Engineer: A glutamate on a helix stands out at this site, with the nanobody's CDR1 gathered around it. The target is a methyltransferase domain-containing protein from Mycobacterium.

Target sequence: MPRSTTTSGNSAVTRDGSAVEIYRRMPSLGEIEQVQSLLVPNSSVLDLGAGTGRVADALASLGHRVTAVDDSPDMLAQICKARAVAARIEDLRLAETFDAVLLMSNLVNYPNAQLRRAMLATVAHHLSPTGRAVIQWAPPSLLASRPAGWTKSLPANGVEVTLTVHSNSGGITTGEFTLAADGQLWRQSLVLQRVSVATIRDELMAAGLGLTTAAPDSTRWLQVTSLPAAVR

Starting nanobody: DVQLVESGGGLVQAGGSLRLSCAASGFTFSYYIMYWGRQAPGKGREWVSGISSDGRYTAYASSVKGRFTISRDNAKNTLYLQMNNLKPEDTALYYCARATITLFSLDLYWGQGTQVTVSS

The two are predicted to dock like this:
Amino acid sequence: MPRSTTTSGNSAVTRDGSAVEIYRRMPSLGEIEQVQSLLVPNSSVLDLGAGTGRVADALASLGHRVTAVDDSPDMLAQICKARAVAARIEDLRLAETFDAVLLMSNLVNYPNAQLRRAMLATVAHHLSPTGRAVIQWAPPSLLASRPAGWTKSLPANGVEVTLTVHSNSGGITTGEFTLAADGQLWRQSLVLQRVSVATIRDELMAAGLGLTTAAPDSTRWLQVTSLPAAVR
Amino acid sequence: DVQLVESGGGLVQAGGSLRLSCAASGFTFSYYIMYWGRQAPGKGREWVSGISSDGRYTAYASSVKGRFTISRDNAKNTLYLQMNNLKPEDTALYYCARATITLFSLDLYWGQGTQVTVSS
Repeated sequence: MPRSTTTSGNSAVTRDGSAVEIYRRMPSLGEIEQVQSLLVPNSSVLDLGAGTGRVADALASLGHRVTAVDDSPDMLAQICKARAVAARIEDLRLAETFDAVLLMSNLVNYPNAQLRRAMLATVAHHLSPTGRAVIQWAPPSLLASRPAGWTKSLPANGVEVTLTVHSNSGGITTGEFTLAADGQLWRQSLVLQRVSVATIRDELMAAGLGLTTAAPDSTRWLQVTSLPAAVR
Repeated sequence: DVQLVESGGGLVQAGGSLRLSCAASGFTFSYYIMYWGRQAPGKGREWVSGISSDGRYTAYASSVKGRFTISRDNAKNTLYLQMNNLKPEDTALYYCARATITLFSLDLYWGQGTQVTVSS
């Protein structure tokens, strides 16, 4: 998923619109516990789209063997504990399988269905037969509920975090995520396709994967397993 | 199951004080940024105050800054809001919330709320 970052054109705002700085300053609290609760202890983990390694390094500290994949050298430079691999997700083909495969950061909501299917194929390729994939997504009802002009701001860890929707039409939500602190502003552009539960289930099945989440439209976390060969 | 149970609301005269508590269970409290929000009659829910997971950072809406103090006790899994110099416009249902914040999400899990009514 391409991550777009922009700097505000106004003089007092940050000159660094880099996604790296946004990810470096993001709180990683609570999401680690949620991901960890879905994993077997001391498992092998492939983190696809790992960014700065916030999740990957935390899981490594908890005893997992973590491989973190991102196509951005600047993101990977932040990784301290996980094994860092520079690759596009759709191109990655390691000669190993993992107990868990993570596909994070709403990558399945990027408005390119061919790319989404290719990323799901990468998930399937690296998932052991008894393994579990965890996919972070923006559910379709959530995206539908946020019209143009929708905004939410909350303070977090000494910064103000803002999510704003600029447009929501044709099944595409555009907006931005910002961090504001100490007279500086960092921005990340968002472009998210509304992907129905039926669509994600069908695309998973086409990749040889089964969605096991009971209420997919009610959660950010899709759980996925390999389908038996007879079903594929 | 995740539970957030607010208490300490009630009826108070303008200029008075109340202390709200939020008892948390079903999750590792010390891992989460916590918020207080409120909803006045006929209005949407609005953010009031927030506190970082370790308590080092606090923030307040401009309408309550200087009058309200958020705190937490991670050993007791409890969030607090000390409200001083209460005004009639502070009348609302007050909620605590557990936050999960990522690049693409600001996810809040809300409690049931405790009513605060400030009479003139």

Analyst: Every structure and outcome here is a computed view of the interface, not a laboratory measurement. Numbering runs sequentially along each chain, without an antibody scheme.

Engineer: Is binding enhanced by Tyr35→Phe in the binder's CDR1?

Analyst: No, predicted binding is greatly diminished. Tyr35 rests against the target's Leu154 and Pro155 and hydrogen-bonds to the Pro155 backbone, while the variant has no reliable pose. Phenylalanine lacks only the hydroxyl, which suggests that group helps anchor the starting design.

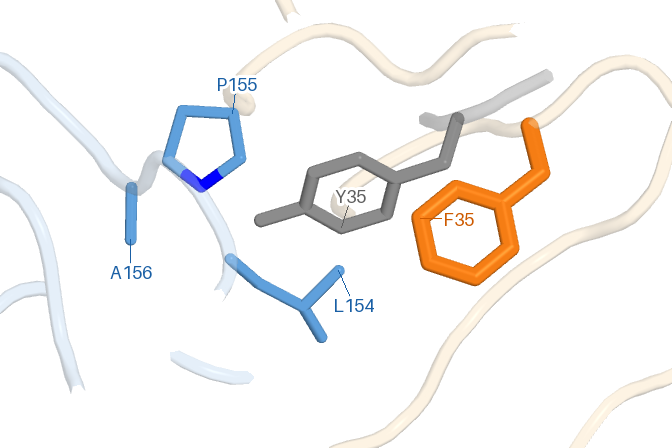
Tyr35→Phe beside target Leu154, Pro155 and Ala156, with the old side chain gray, the new one orange and target residues blue. The close-ups each come from a single predicted structure, whose polar contacts are dashed; a bond that most other predictions lack is treated as absent in the text.

Engineer: Assume Leu106→Arg in CDR3. Is binding predicted to drop?

Analyst: Yes, it's predicted to drop sharply. Leu106 lies against the target's Lys152, Val161, Leu163 and Phe177, and with arginine the binder cannot be confidently placed. A positive charge probably suits neither that greasy patch nor the neighboring lysine.

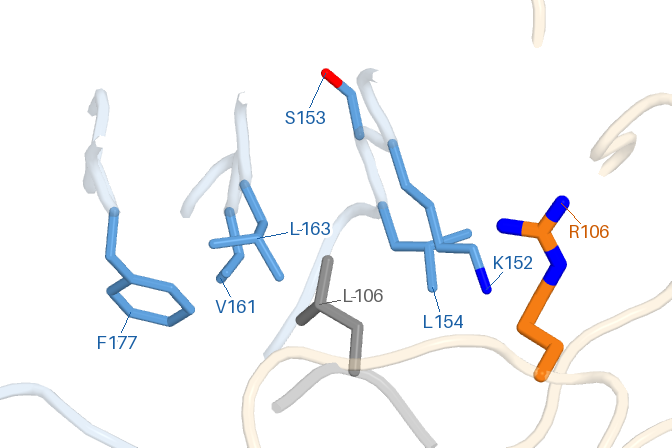
Leu106→Arg overlaid on the earlier pose, near target Lys152, Val161, Leu163 and Phe177.

Engineer: Does Tyr57→Ser in CDR2 strengthen binding?

Analyst: No, modelled binding gets far weaker. The tyrosine covers the target's loop at Asn157 and Gly158, and the serine variant's position is uncertain. Glycine leaves backbone exposed for a flat ring to lie on, and serine is likely too small to replace that ring.

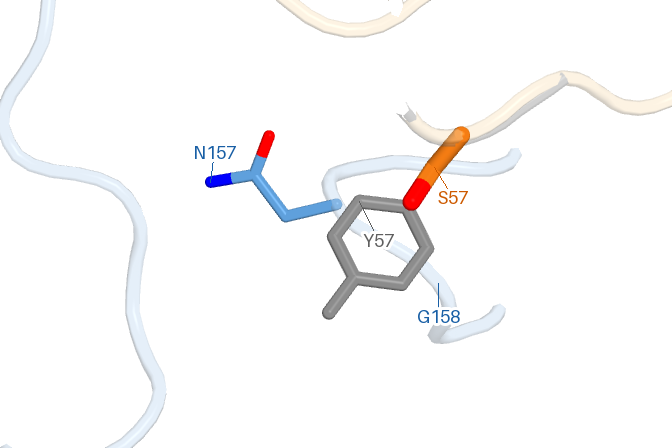
Tyr57→Ser overlaid on the earlier pose, beside target Asn157 and Gly158.

Engineer: Up, down or flat: how does Tyr31→Asn/Asp107→Gly/Leu108→Ile affect binding?

Analyst: Far down, in the prediction. Beforehand, Tyr31 in CDR1 touches that helical glutamate, the target's Glu33. In CDR3, Asp107 forms a salt bridge with target Arg220, and Leu108 meets target Leu154. Afterward, no dependable arrangement emerges. Losing the charge pair may hurt, but no single substitution can be blamed.

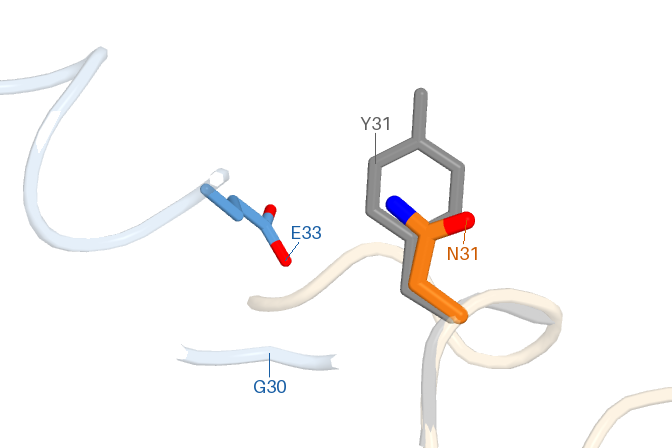
Tyr31→Asn overlaid on the earlier pose, near target Gly30 and Glu33.

Engineer: Is binding enhanced by Ile33→Met in CDR1?

Analyst: No, it's predicted to be much diminished. Ile33 sits against the target's Pro27 and Ala156, whereas methionine leaves the complex unresolved. Both are hydrophobic, so the compact, branched shape seems to matter.

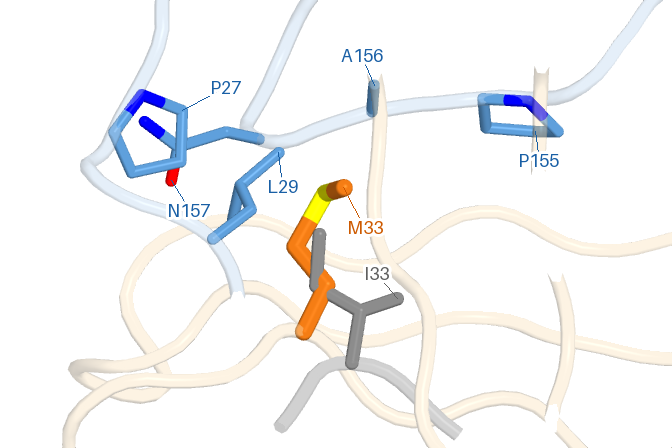
Ile33→Met among target Pro27, Leu29 and Ala156.

Engineer: Assume Tyr57→Leu. Is binding predicted to drop?

Analyst: Yes, a steep drop is predicted. No trustworthy pose replaces the one with tyrosine on target Asn157 and Gly158. Since leucine fares poorly just as serine does, this loop appears to prefer a broad ring.

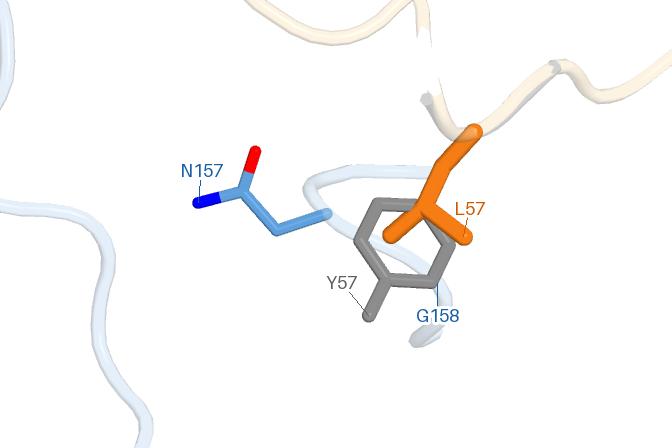
Tyr57→Leu overlaid on the earlier pose, beside target Asn157 and Gly158.

Engineer: Does Leu103→Phe in CDR3 strengthen binding?

Analyst: No, computed binding gets far weaker. Leu103 nestles against the target's Tyr23, Phe177 and Gln188, and the variant has no convincing placement. A rigid ring may fit that space badly. The starting design remains the running best.

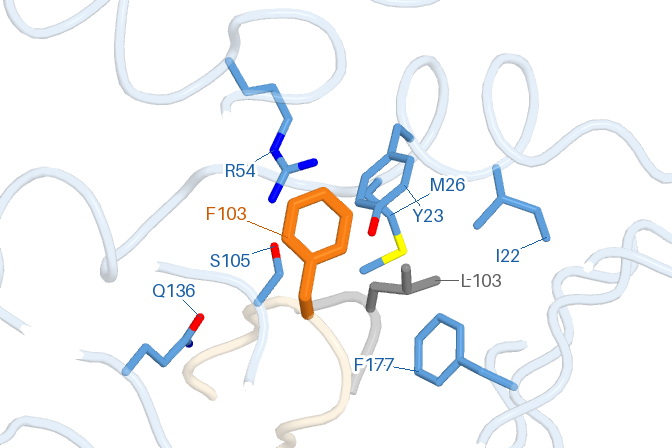
Leu103→Phe overlaid on the earlier pose, near target Ile22, Tyr23, Met26 and Phe177.

Engineer: Up, down or flat for Leu103→Met/Ser105→Asp?

Analyst: Up, by prediction, making this the running best. Met103 touches Tyr23 and the target's own Ser105, giving up leucine's contacts with Phe177 and Gln188. The binder's Ser105 only grazes target Phe177 and Arg220, but Asp105 forms salt bridges with target Arg146 and Arg220 and hydrogen-bonds to Asn106. That charge pairing plausibly helps, though this step doesn't separate the substitutions. Elsewhere, binder Tyr32 gains a hydrogen bond to target Gln34, while binder Tyr35 loses its hydrogen bond and framework Trp47 its packing, so this design can do without them.

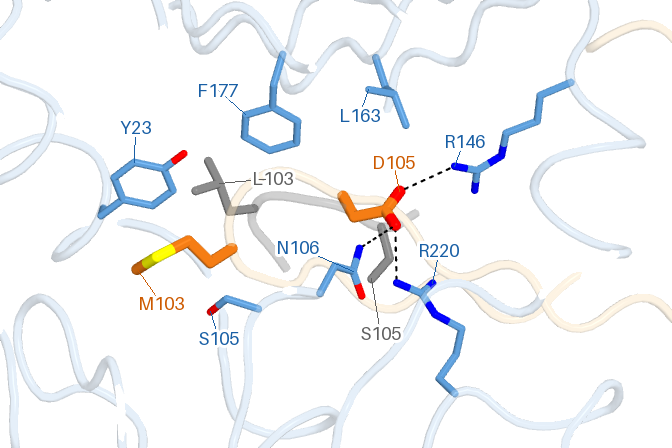
Leu103→Met/Ser105→Asp with target Tyr23, Asn106, Arg146 and Arg220.

Engineer: Is binding enhanced by adding Tyr35→Leu/Tyr57→Lys/Ile101→Val?

Analyst: No, expected binding is greatly diminished, and the running best stands. In it, Tyr35 contacts target Lys152 and Leu154, Tyr57 covers target Asn157 and Gly158, and CDR3's Ile101 meets target Met26, Pro27 and Val161. The variant docks with no certainty. Removing the tyrosines is a plausible cause given earlier steps, but valine's share is unknown.

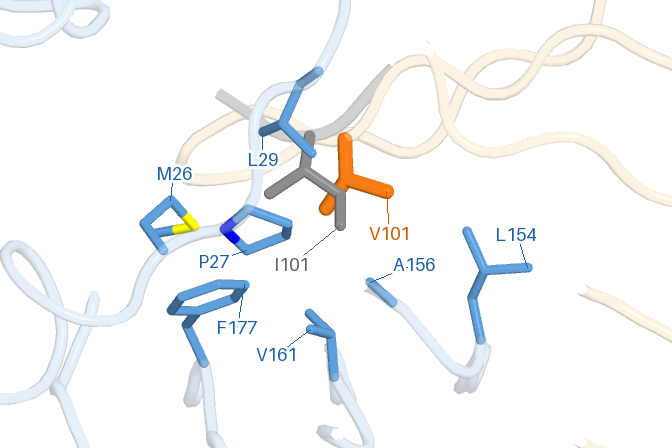
Ile101→Val near target Met26, Pro27 and Val161.

Engineer: Assume Phe104→Thr in CDR3. Is binding predicted to drop?

Analyst: No, it's predicted to rise, and the substitution is kept. Phe104 leans on the target's Tyr23, Phe177, Gln188 and Leu190. Threonine retains only Leu190 but adds a hydrogen bond to target Asn106. The binder also shifts, and its Tyr35 regains the bond to the Pro155 backbone. A smaller, polar side chain may let the nanobody seat better.

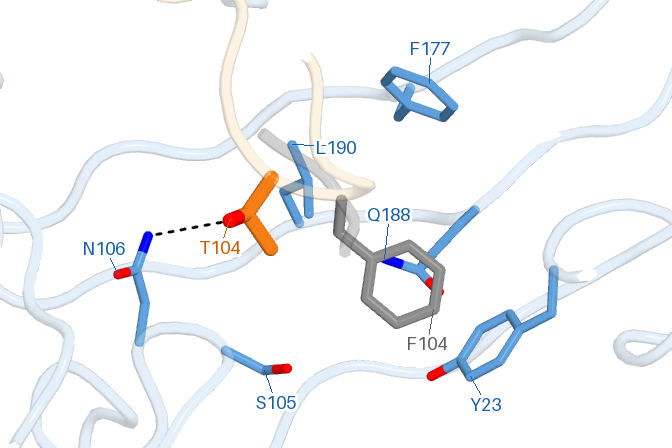
Phe104→Thr with target Tyr23, Asn106, Phe177 and Leu190.

Engineer: Does Thr104→His strengthen binding?

Analyst: Yes, it strengthens predicted binding and joins the running best. Histidine rests on target Ser105, replacing threonine's contacts with Asn106 and Leu190. Those contacts don't explain the gain, although both polar residues outperform phenylalanine here.

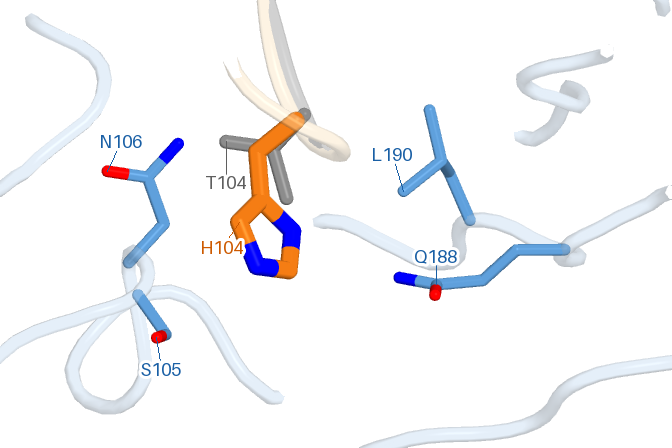
Thr104→His near target Ser105, Asn106, Gln188 and Leu190.

Engineer: Up, down or flat for Ile101→Trp?

Analyst: Far down, as modelled, so isoleucine stays. Tryptophan keeps the contacts with target Met26, Pro27 and Val161 and adds Leu29 and Phe177. However, binder Tyr31 loses its contact with Leu29 and its backbone hydrogen bond to target Gly30, and binder Tyr32 loses its bond to Gln34. The bulky ring seems to gain local packing at CDR1's expense.

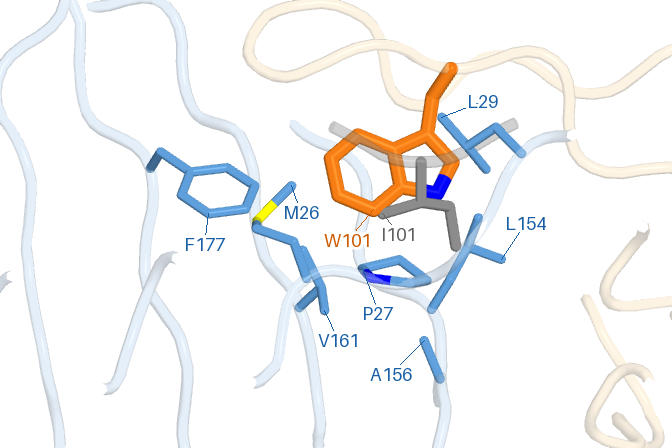
Ile101→Trp among target Met26, Pro27, Leu29, Val161 and Phe177.

Engineer: Is binding enhanced by Ser53→His/Leu106→Ile/Asp107→Glu?

Analyst: Yes, predicted binding is enhanced, and all three carry forward. In CDR2, Ser53 has no consistent partner, whereas histidine reaches target Leu29. Ile106 keeps leucine's contacts with target Lys152 and Leu163 and adds Val161 and Thr162. Glu107 preserves the salt bridge to Arg220. Broader packing with the charge retained may explain the gain, but no substitution is tested alone.

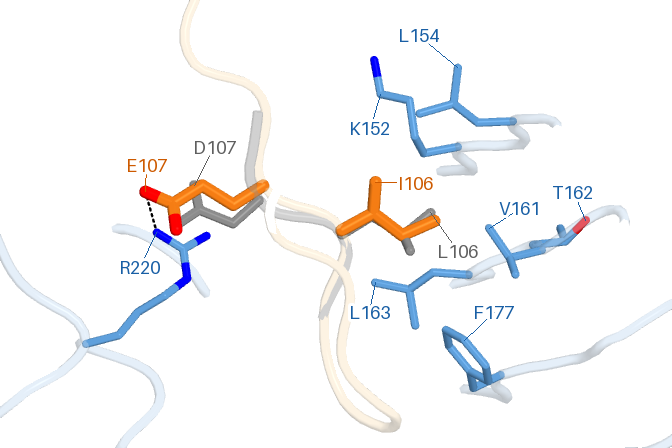
Leu106→Ile/Asp107→Glu with target Lys152, Val161, Thr162, Leu163 and Arg220.

Engineer: Assume Thr28→Ser in CDR1. Is binding predicted to drop?

Analyst: No, it's predicted to stay about level, and threonine is retained. Both residues touch target Glu33 and hydrogen-bond to it through backbone and side chain, so threonine's methyl group looks dispensable. Binder Leu108 loses contact with target Lys152 at no evident cost.

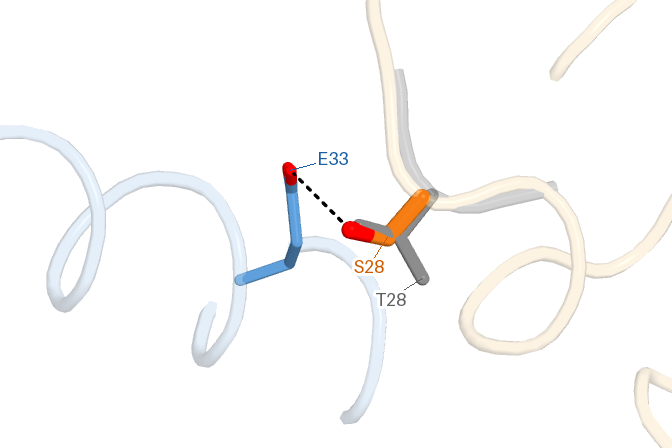
Thr28→Ser beside target Glu33.

Engineer: Which design is best overall?

Analyst: The one carrying Ser53→His/Leu103→Met/Phe104→His/Ser105→Asp/Leu106→Ile/Asp107→Glu. It is predicted to bind far better than the start, with a confidently modelled interface.

Its sequence: DVQLVESGGGLVQAGGSLRLSCAASGFTFSYYIMYWGRQAPGKGREWVSGISHDGRYTAYASSVKGRFTISRDNAKNTLYLQMNNLKPEDTALYYCARATITMHDIELYWGQGTQVTVSS

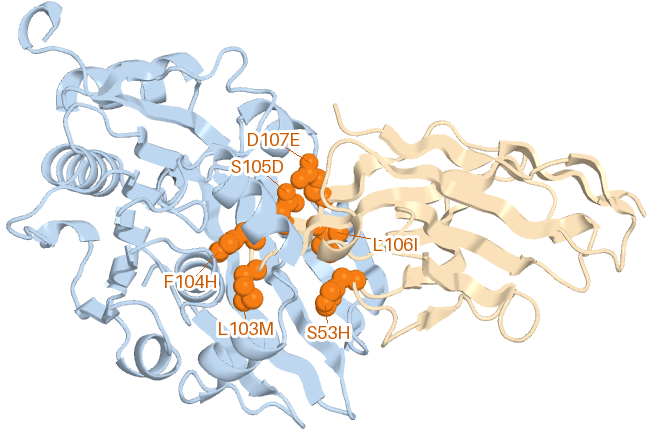
The whole final complex, with the target pale blue, the binder pale orange and side chains that differ from the start as orange spheres.

Engineer: What does this target want from a binder?

Analyst: In CDR3, the predictions favor acidic side chains at 105 and 107, facing the target's Arg220 and, for 105, Arg146. They favor nonaromatic hydrophobic residues at 101, 103 and 106, against the surface formed by target Tyr23, Met26, Val161, Leu163 and Phe177. At binder position 104 they prefer a polar residue, with histidine the best tried.

Outside CDR3, they favor keeping the binder's Tyr35 on Leu154 and Pro155, its Tyr57 over Asn157 and Gly158, and its Ile33 against Pro27 and Ala156. Binder Tyr31, Tyr32 and a small hydroxyl side chain at 28 hold the helix around target Glu33, while binder His53 meets nearby Leu29. The predictions disfavor arginine at 106, tryptophan at 101, phenylalanine at 103, and even the mild-looking changes to methionine at 33 or phenylalanine at 35.